# Designing a nanobody against a Paenibacillus DUF1292 protein

The target is a DUF1292 domain-containing protein from Paenibacillus.

Target sequence: MTEQNSSQELKEVHIQQAQMTRDENGAYLGQVVFGVDGQSSIYEITFHSKKGKEWDYSLHFAGEPRLEEEMLQMDSWIEENDDLFDYLLDAAWSKLPE

Starting nanobody, numbered sequentially along its chain: QVQLQESGGGLVQAGGSLRLSCAASGNTSGIGRMGWYRQAPGKERELVAGIGRFGRTKYADSVKGRFTISRDNAKNTVYLQMNSLKPEDTAVYYCAVTLYNSDVYIPTSTYWGQGTQVTVSS

All structures and binding effects here are predicted by computation rather than measured in a laboratory.

## The CDR2 and CDR3 loops

Do G55Y and I106F leave binding unchanged? Yes, predicted binding is about the same, so the starting design stays. Binder position 55 has no steady target contact as glycine or tyrosine. In CDR3, Ile106 rests against target Glu12, whereas Phe106 meets target Leu10. A few packing contacts disappear elsewhere, at no evident net cost.

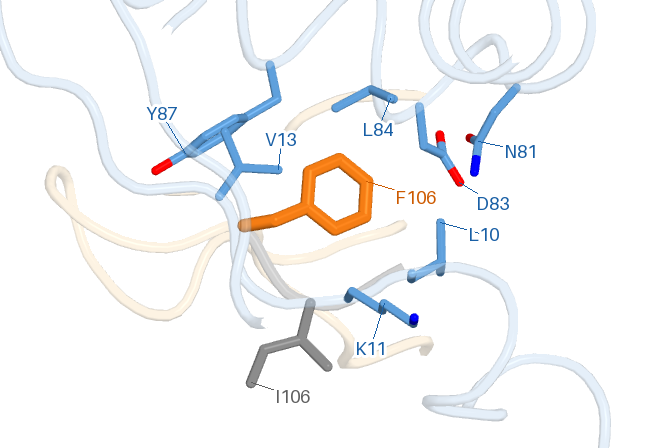
I106F with target Leu10, Lys11 and Val13, showing the old side chain in gray, the new one in orange and target residues in blue. Throughout, dashed lines are the polar contacts of just the one model drawn; a bond that most other predictions lack is treated as absent in the text.

How do T57I and T98V change binding? They leave modelled binding much as it is, and neither is kept. Binder position 57 makes no lasting contact either way. Val98 still lies against target Asp83 but lacks threonine's hydrogen bond to it, which suggests that this bond contributes little.

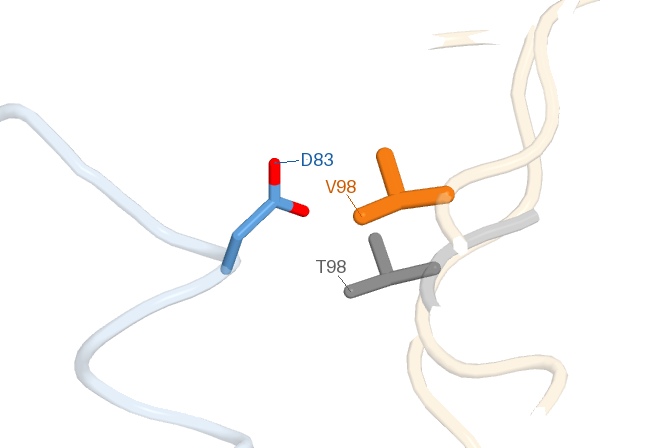
T98V beside target Asp83.

Would the variant with G55Q and K58Y bind less well than the best design so far? Yes, it is predicted to bind less well. Binder Gly55 has no steady contact to lose, but Lys58 forms a salt bridge with target Asp82, which neutral tyrosine cannot replace. That is a plausible cause, though the variant cannot be placed reliably and the two substitutions are not separated.

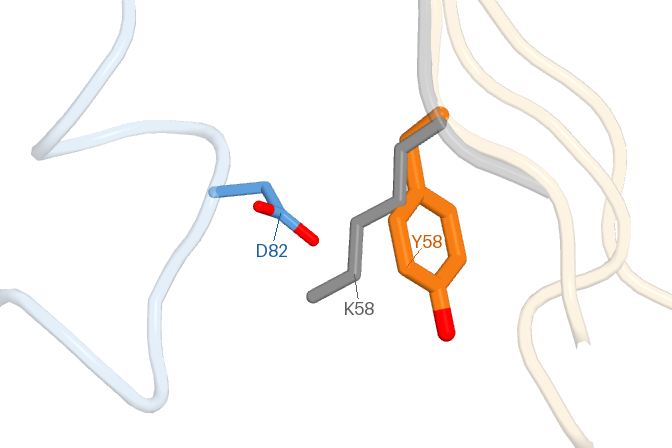
K58Y near target Asp82, with the variant laid onto the earlier design's pose.

Is binding better after Y105N, or not? It is computed to be worse. The ring of binder Tyr105 nestles among target Val13, Asp83, Leu84 and Tyr87, and the residue hydrogen-bonds to target Asn81 and the backbone of Val13. The variant's position is uncertain, but small, polar asparagine probably cannot fill this largely hydrophobic pocket.

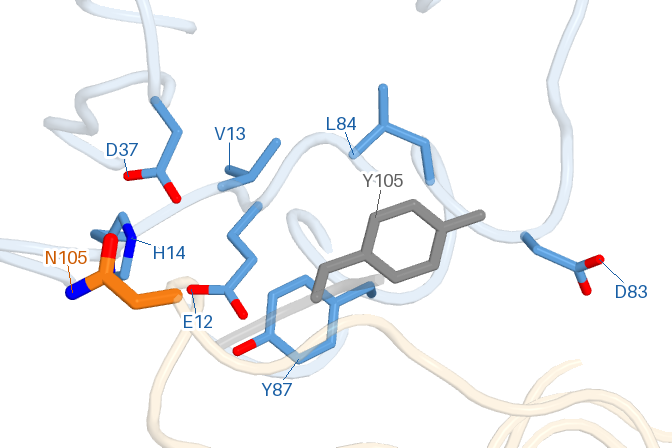
Y105N overlaid on the earlier pose, with target Val13, Asp83, Leu84 and Tyr87.

Do R53G, R56P, Y100K and Y105S weaken or strengthen binding? They greatly weaken predicted binding, and no dependable complex emerges. Binder Arg53 only grazes target Asp90, but Arg56 pairs with target Asp82 and Asp86, and both binder tyrosines lean on target Tyr87. Removing those salt bridges and two rings at once probably strips away too much, and proline may also distort CDR2.

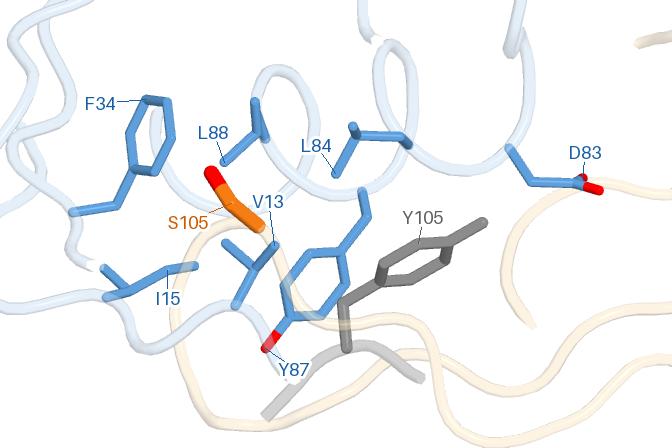
Y105S superimposed on the earlier pose, with target Val13, Leu84 and Tyr87.

## The acidic helix and its neighbours

Is binding lost with R33N and T98V? Yes, computed binding declines, and the variant finds no convincing orientation. Arg33, in CDR1, lies across target Asp82, Asp83 and Asp86, forming salt bridges with the first and last. Since T98V is tolerated in an earlier step, losing the positive charge beside these acids is the likelier cause.

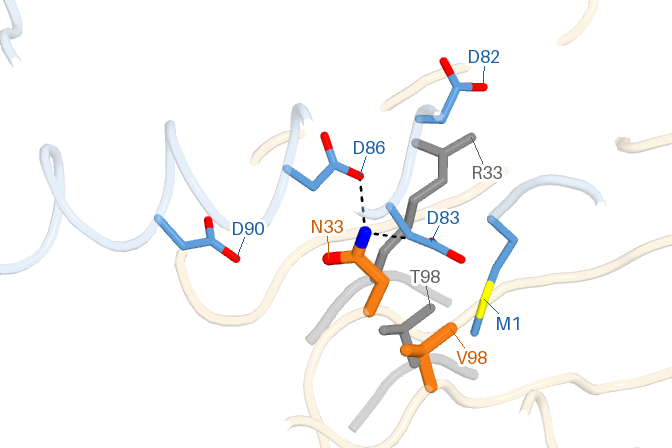
R33N and T98V with target Asp82, Asp83 and Asp86.

Does Y100Q leave binding unchanged? No, predicted binding goes down. Binder Tyr100 lies against target Tyr87 and Asp90 and hydrogen-bonds to the latter. The new contacts cannot be established, but glutamine offers neither a broad ring nor a charge to attract the aspartates, which may explain the decline.

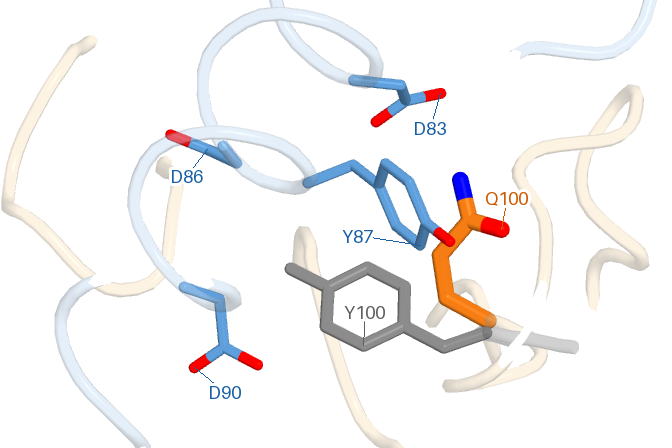
Y100Q with target Asp83, Asp86, Tyr87 and Asp90.

What do R33I, F54V, Y100R and V104S do to binding? They boost it in the model, and this variant becomes the best design so far. The binder shifts, and its Arg100 forms salt bridges with target Asp83 and Asp86 while staying against Tyr87. Binder Ile33 keeps the old arginine's packing but loses its salt bridges.

Binder Val54 touches target Leu89 as well as Asp90 and Trp93, and binder Ser104 gives up contact with target His14 while gaining a hydrogen bond to Glu12. Arginine at 100 seems well suited to this acidic helix, but no single substitution can take the credit.

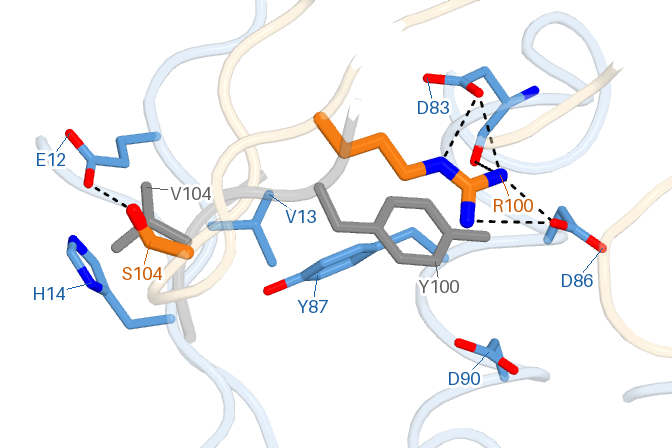
Y100R and V104S with target Glu12, His14, Asp83, Asp86 and Tyr87.

Would V54F, R100Y, S104V and S109G make this design bind less well? Yes, it is expected to bind far less well, and its placement is unresolved. Three substitutions restore starting residues, while binder Ser109 has no stable contact. Because Ile33 remains, neither position 33 nor 100 offers the target's aspartates a positive charge, a likely reason for the drop.

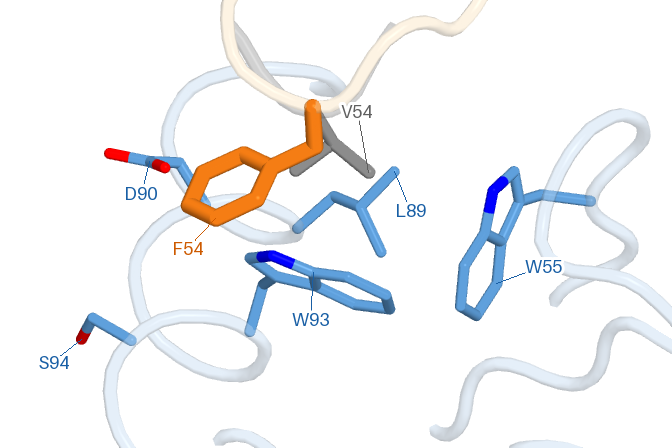
V54F laid onto the earlier pose, with target Trp55, Leu89, Asp90 and Trp93.

Is binding better after I33L, G52L, R53Y and Y105W, or not? It is predicted to be far worse. R53Y removes the binder's salt bridge to target Asp90, and leucine may crowd the spot where binder Gly52 just reaches target Asp86. The other two substitutions reshape side chains that touch target Asp83. Without a trustworthy structure, the blame cannot be divided.

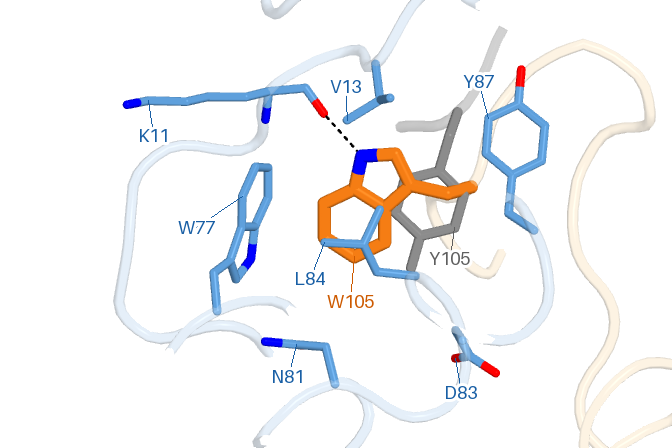
Y105W with target Val13, Trp77, Asn81, Leu84 and Tyr87.

Do R100K and S104L weaken or strengthen binding? They weaken modelled binding. Binder Lys100 pairs with target Asp90 instead of Asp83 and Asp86, and loses arginine's hydrogen bond to the target backbone. Binder Leu104 gains contact with target His14 but forfeits the hydrogen bond to Glu12. Arginine's forked tip may engage clustered acids better than lysine does, although either substitution could be responsible.

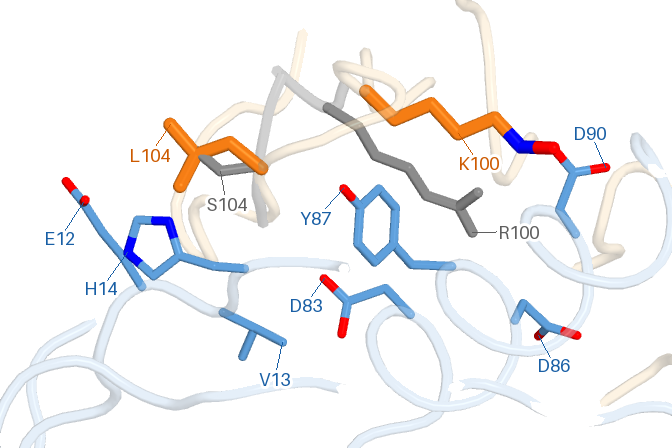
R100K and S104L with target Glu12, His14, Asp83, Asp86 and Asp90.

## The edges of the interface

Is binding lost with V54I? No, predicted binding is preserved, and Val54 stays. Binder Ile54 still meets target Leu89 and Trp93, and trades contact with Asp90 for Trp55. This hydrophobic patch appears to accept either branched side chain.

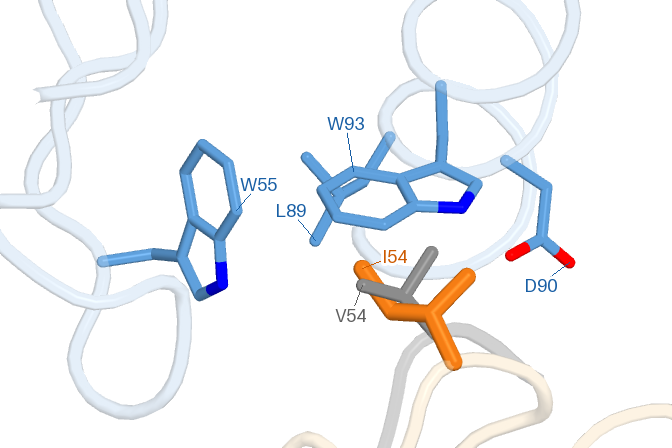
V54I with target Trp55, Leu89, Asp90 and Trp93.

Does T110N leave binding unchanged? No, computed binding goes up, and the substitution is carried forward. Binder Thr110 touches target Met1, whereas Asn110 has no steady partner. Elsewhere, binder Val54 gains contact with target Trp55. These small changes do not clearly explain the gain.

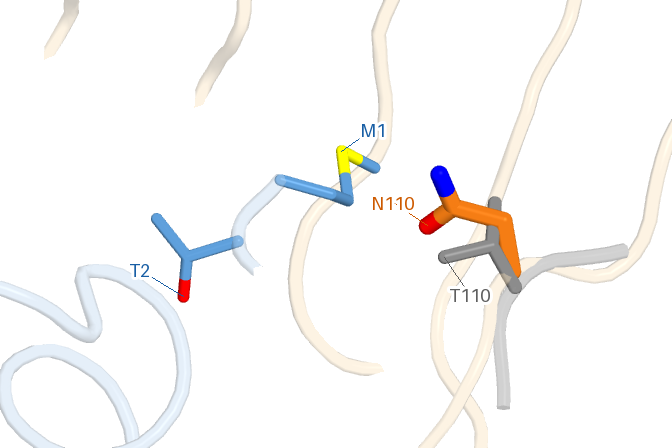
T110N with target Met1 and Thr2.

## CDR3 and the pocket beside target Tyr87

How do S104D and Y105N change binding? They sharply erode predicted binding. The binder moves, leaving its Asp104 and Asn105 only brushing the target, and its Arg100 loses its bonds to target Asp83. Losing the tyrosine ring probably matters, as Y105N is also unfavorable alone, and aspartate may be repelled by target Glu12, the serine's former partner.

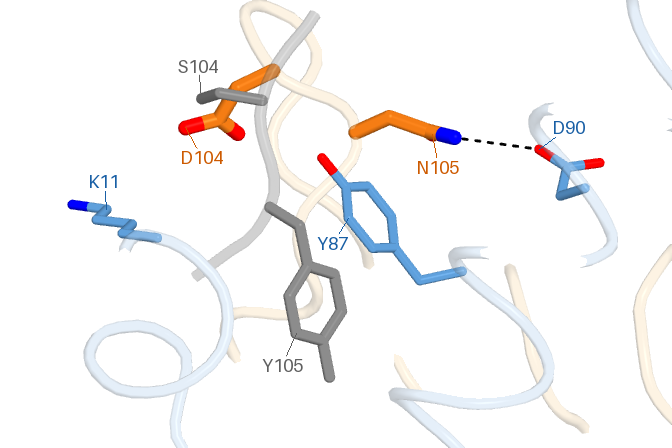
Y105N and S104D with target Lys11, Tyr87 and Asp90, with the old binder laid onto the new pose.

Would the variant with R53T and Y105Q bind less well than the best design so far? Yes, far less well in the prediction. Binder Thr53 hydrogen-bonds to target Asp86 and Asp90, but the salt bridge at that position is gone. Binder Gln105 holds none of tyrosine's contacts, and the pose changes. The vacated pocket is again the likely main cost.

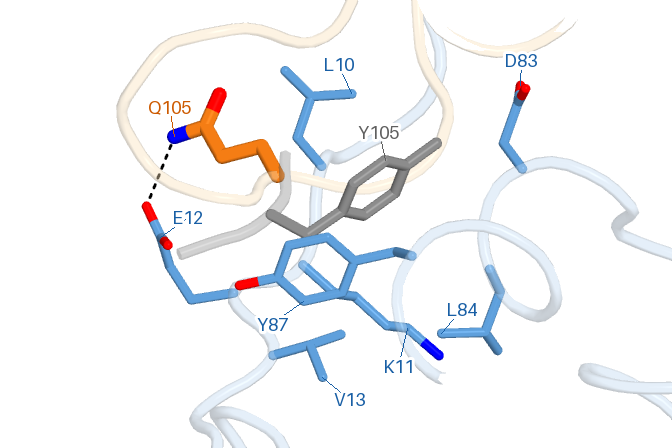
Y105Q with target Val13, Asp83, Leu84 and Tyr87.

Is binding better after G35I, R100Y, D103T and I106V, or not? Modelled binding is much worse. On the binder, Ile35 makes no steady target contact, Val106 still touches target Glu12, and Thr103 gains a backbone hydrogen bond with target Ile15. Binder Tyr100 stays against target Tyr87 but cannot form the salt bridges to Asp83 and Asp86. Having no arginine at either 33 or 100 may again be the problem.

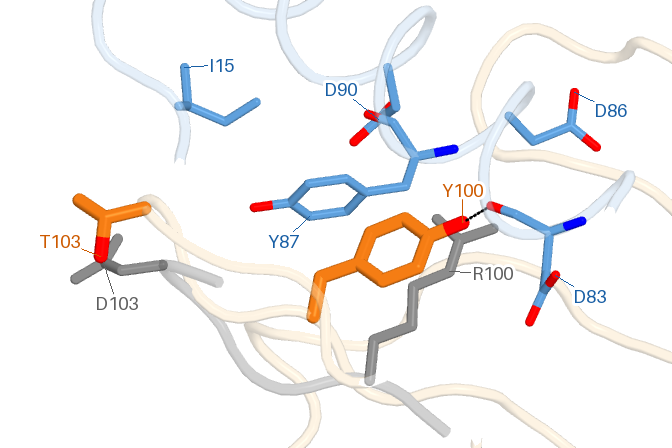
R100Y and D103T with target Ile15, Asp83, Asp86 and Tyr87.

Do I33R and Y105W weaken or strengthen binding? They strengthen predicted binding, and both are kept. Binder Arg33 regains a salt bridge to target Asp86. Binder Trp105 keeps tyrosine's packing partners and adds target Leu10, Trp77 and Asn81, exchanging the old hydrogen bonds for one to the backbone of target Lys11. Target Asp90 now pairs with binder Arg100 instead of Arg53.

A fuller pocket and the added charge could both contribute. The earlier decline with Y105W may therefore reflect the substitutions that accompany it there.

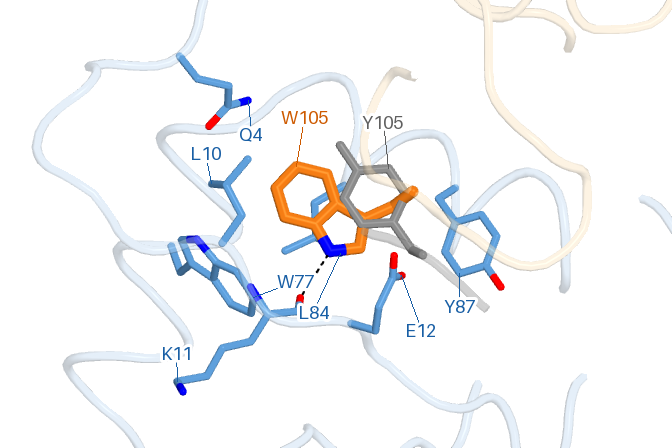
Y105W with target Leu10, Lys11, Trp77, Leu84 and Tyr87.

## The whole interface

That last variant is the best design overall and is predicted to bind far better than the start, with a confidently modelled interface. It carries F54V, Y100R, V104S, Y105W and T110N, with position 33 back to arginine.

Final sequence: QVQLQESGGGLVQAGGSLRLSCAASGNTSGIGRMGWYRQAPGKERELVAGIGRVGRTKYADSVKGRFTISRDNAKNTVYLQMNSLKPEDTAVYYCAVTLRNSDSWIPTSNYWGQGTQVTVSS

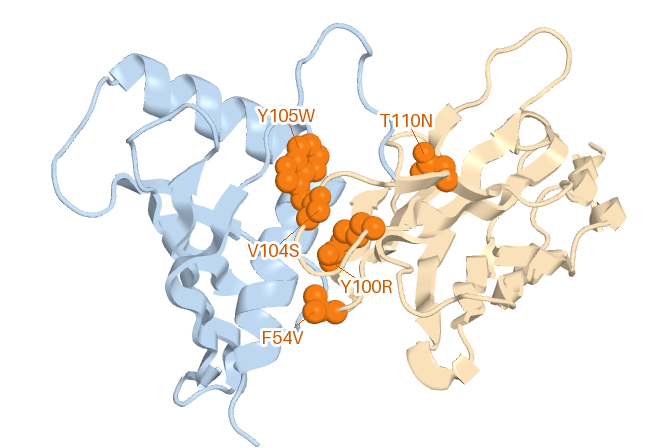
The final complex, with the target in pale blue, the binder in pale orange and side chains that differ from the start as orange spheres.

The predictions favor a large aromatic side chain at binder position 105, filling the pocket around target Val13, Leu84 and Tyr87. Tyrosine serves, and tryptophan appears in the best design. They also favor positive charge facing target Asp82, Asp83, Asp86 and Asp90, supplied by binder Arg33, Arg56, Lys58 and Arg100. Around this core, valine or isoleucine at binder position 54 suits the patch at target Leu89 and Trp93, and serine at 104 offers a hydrogen bond to target Glu12. Asparagine at 110 is favored for reasons that remain unclear.

The predictions argue against asparagine, glutamine or serine at binder position 105, and against leaving both 33 and 100 without arginine. Variants that replace binder Arg53, Arg56 or Lys58 also fare worse, though always alongside other substitutions.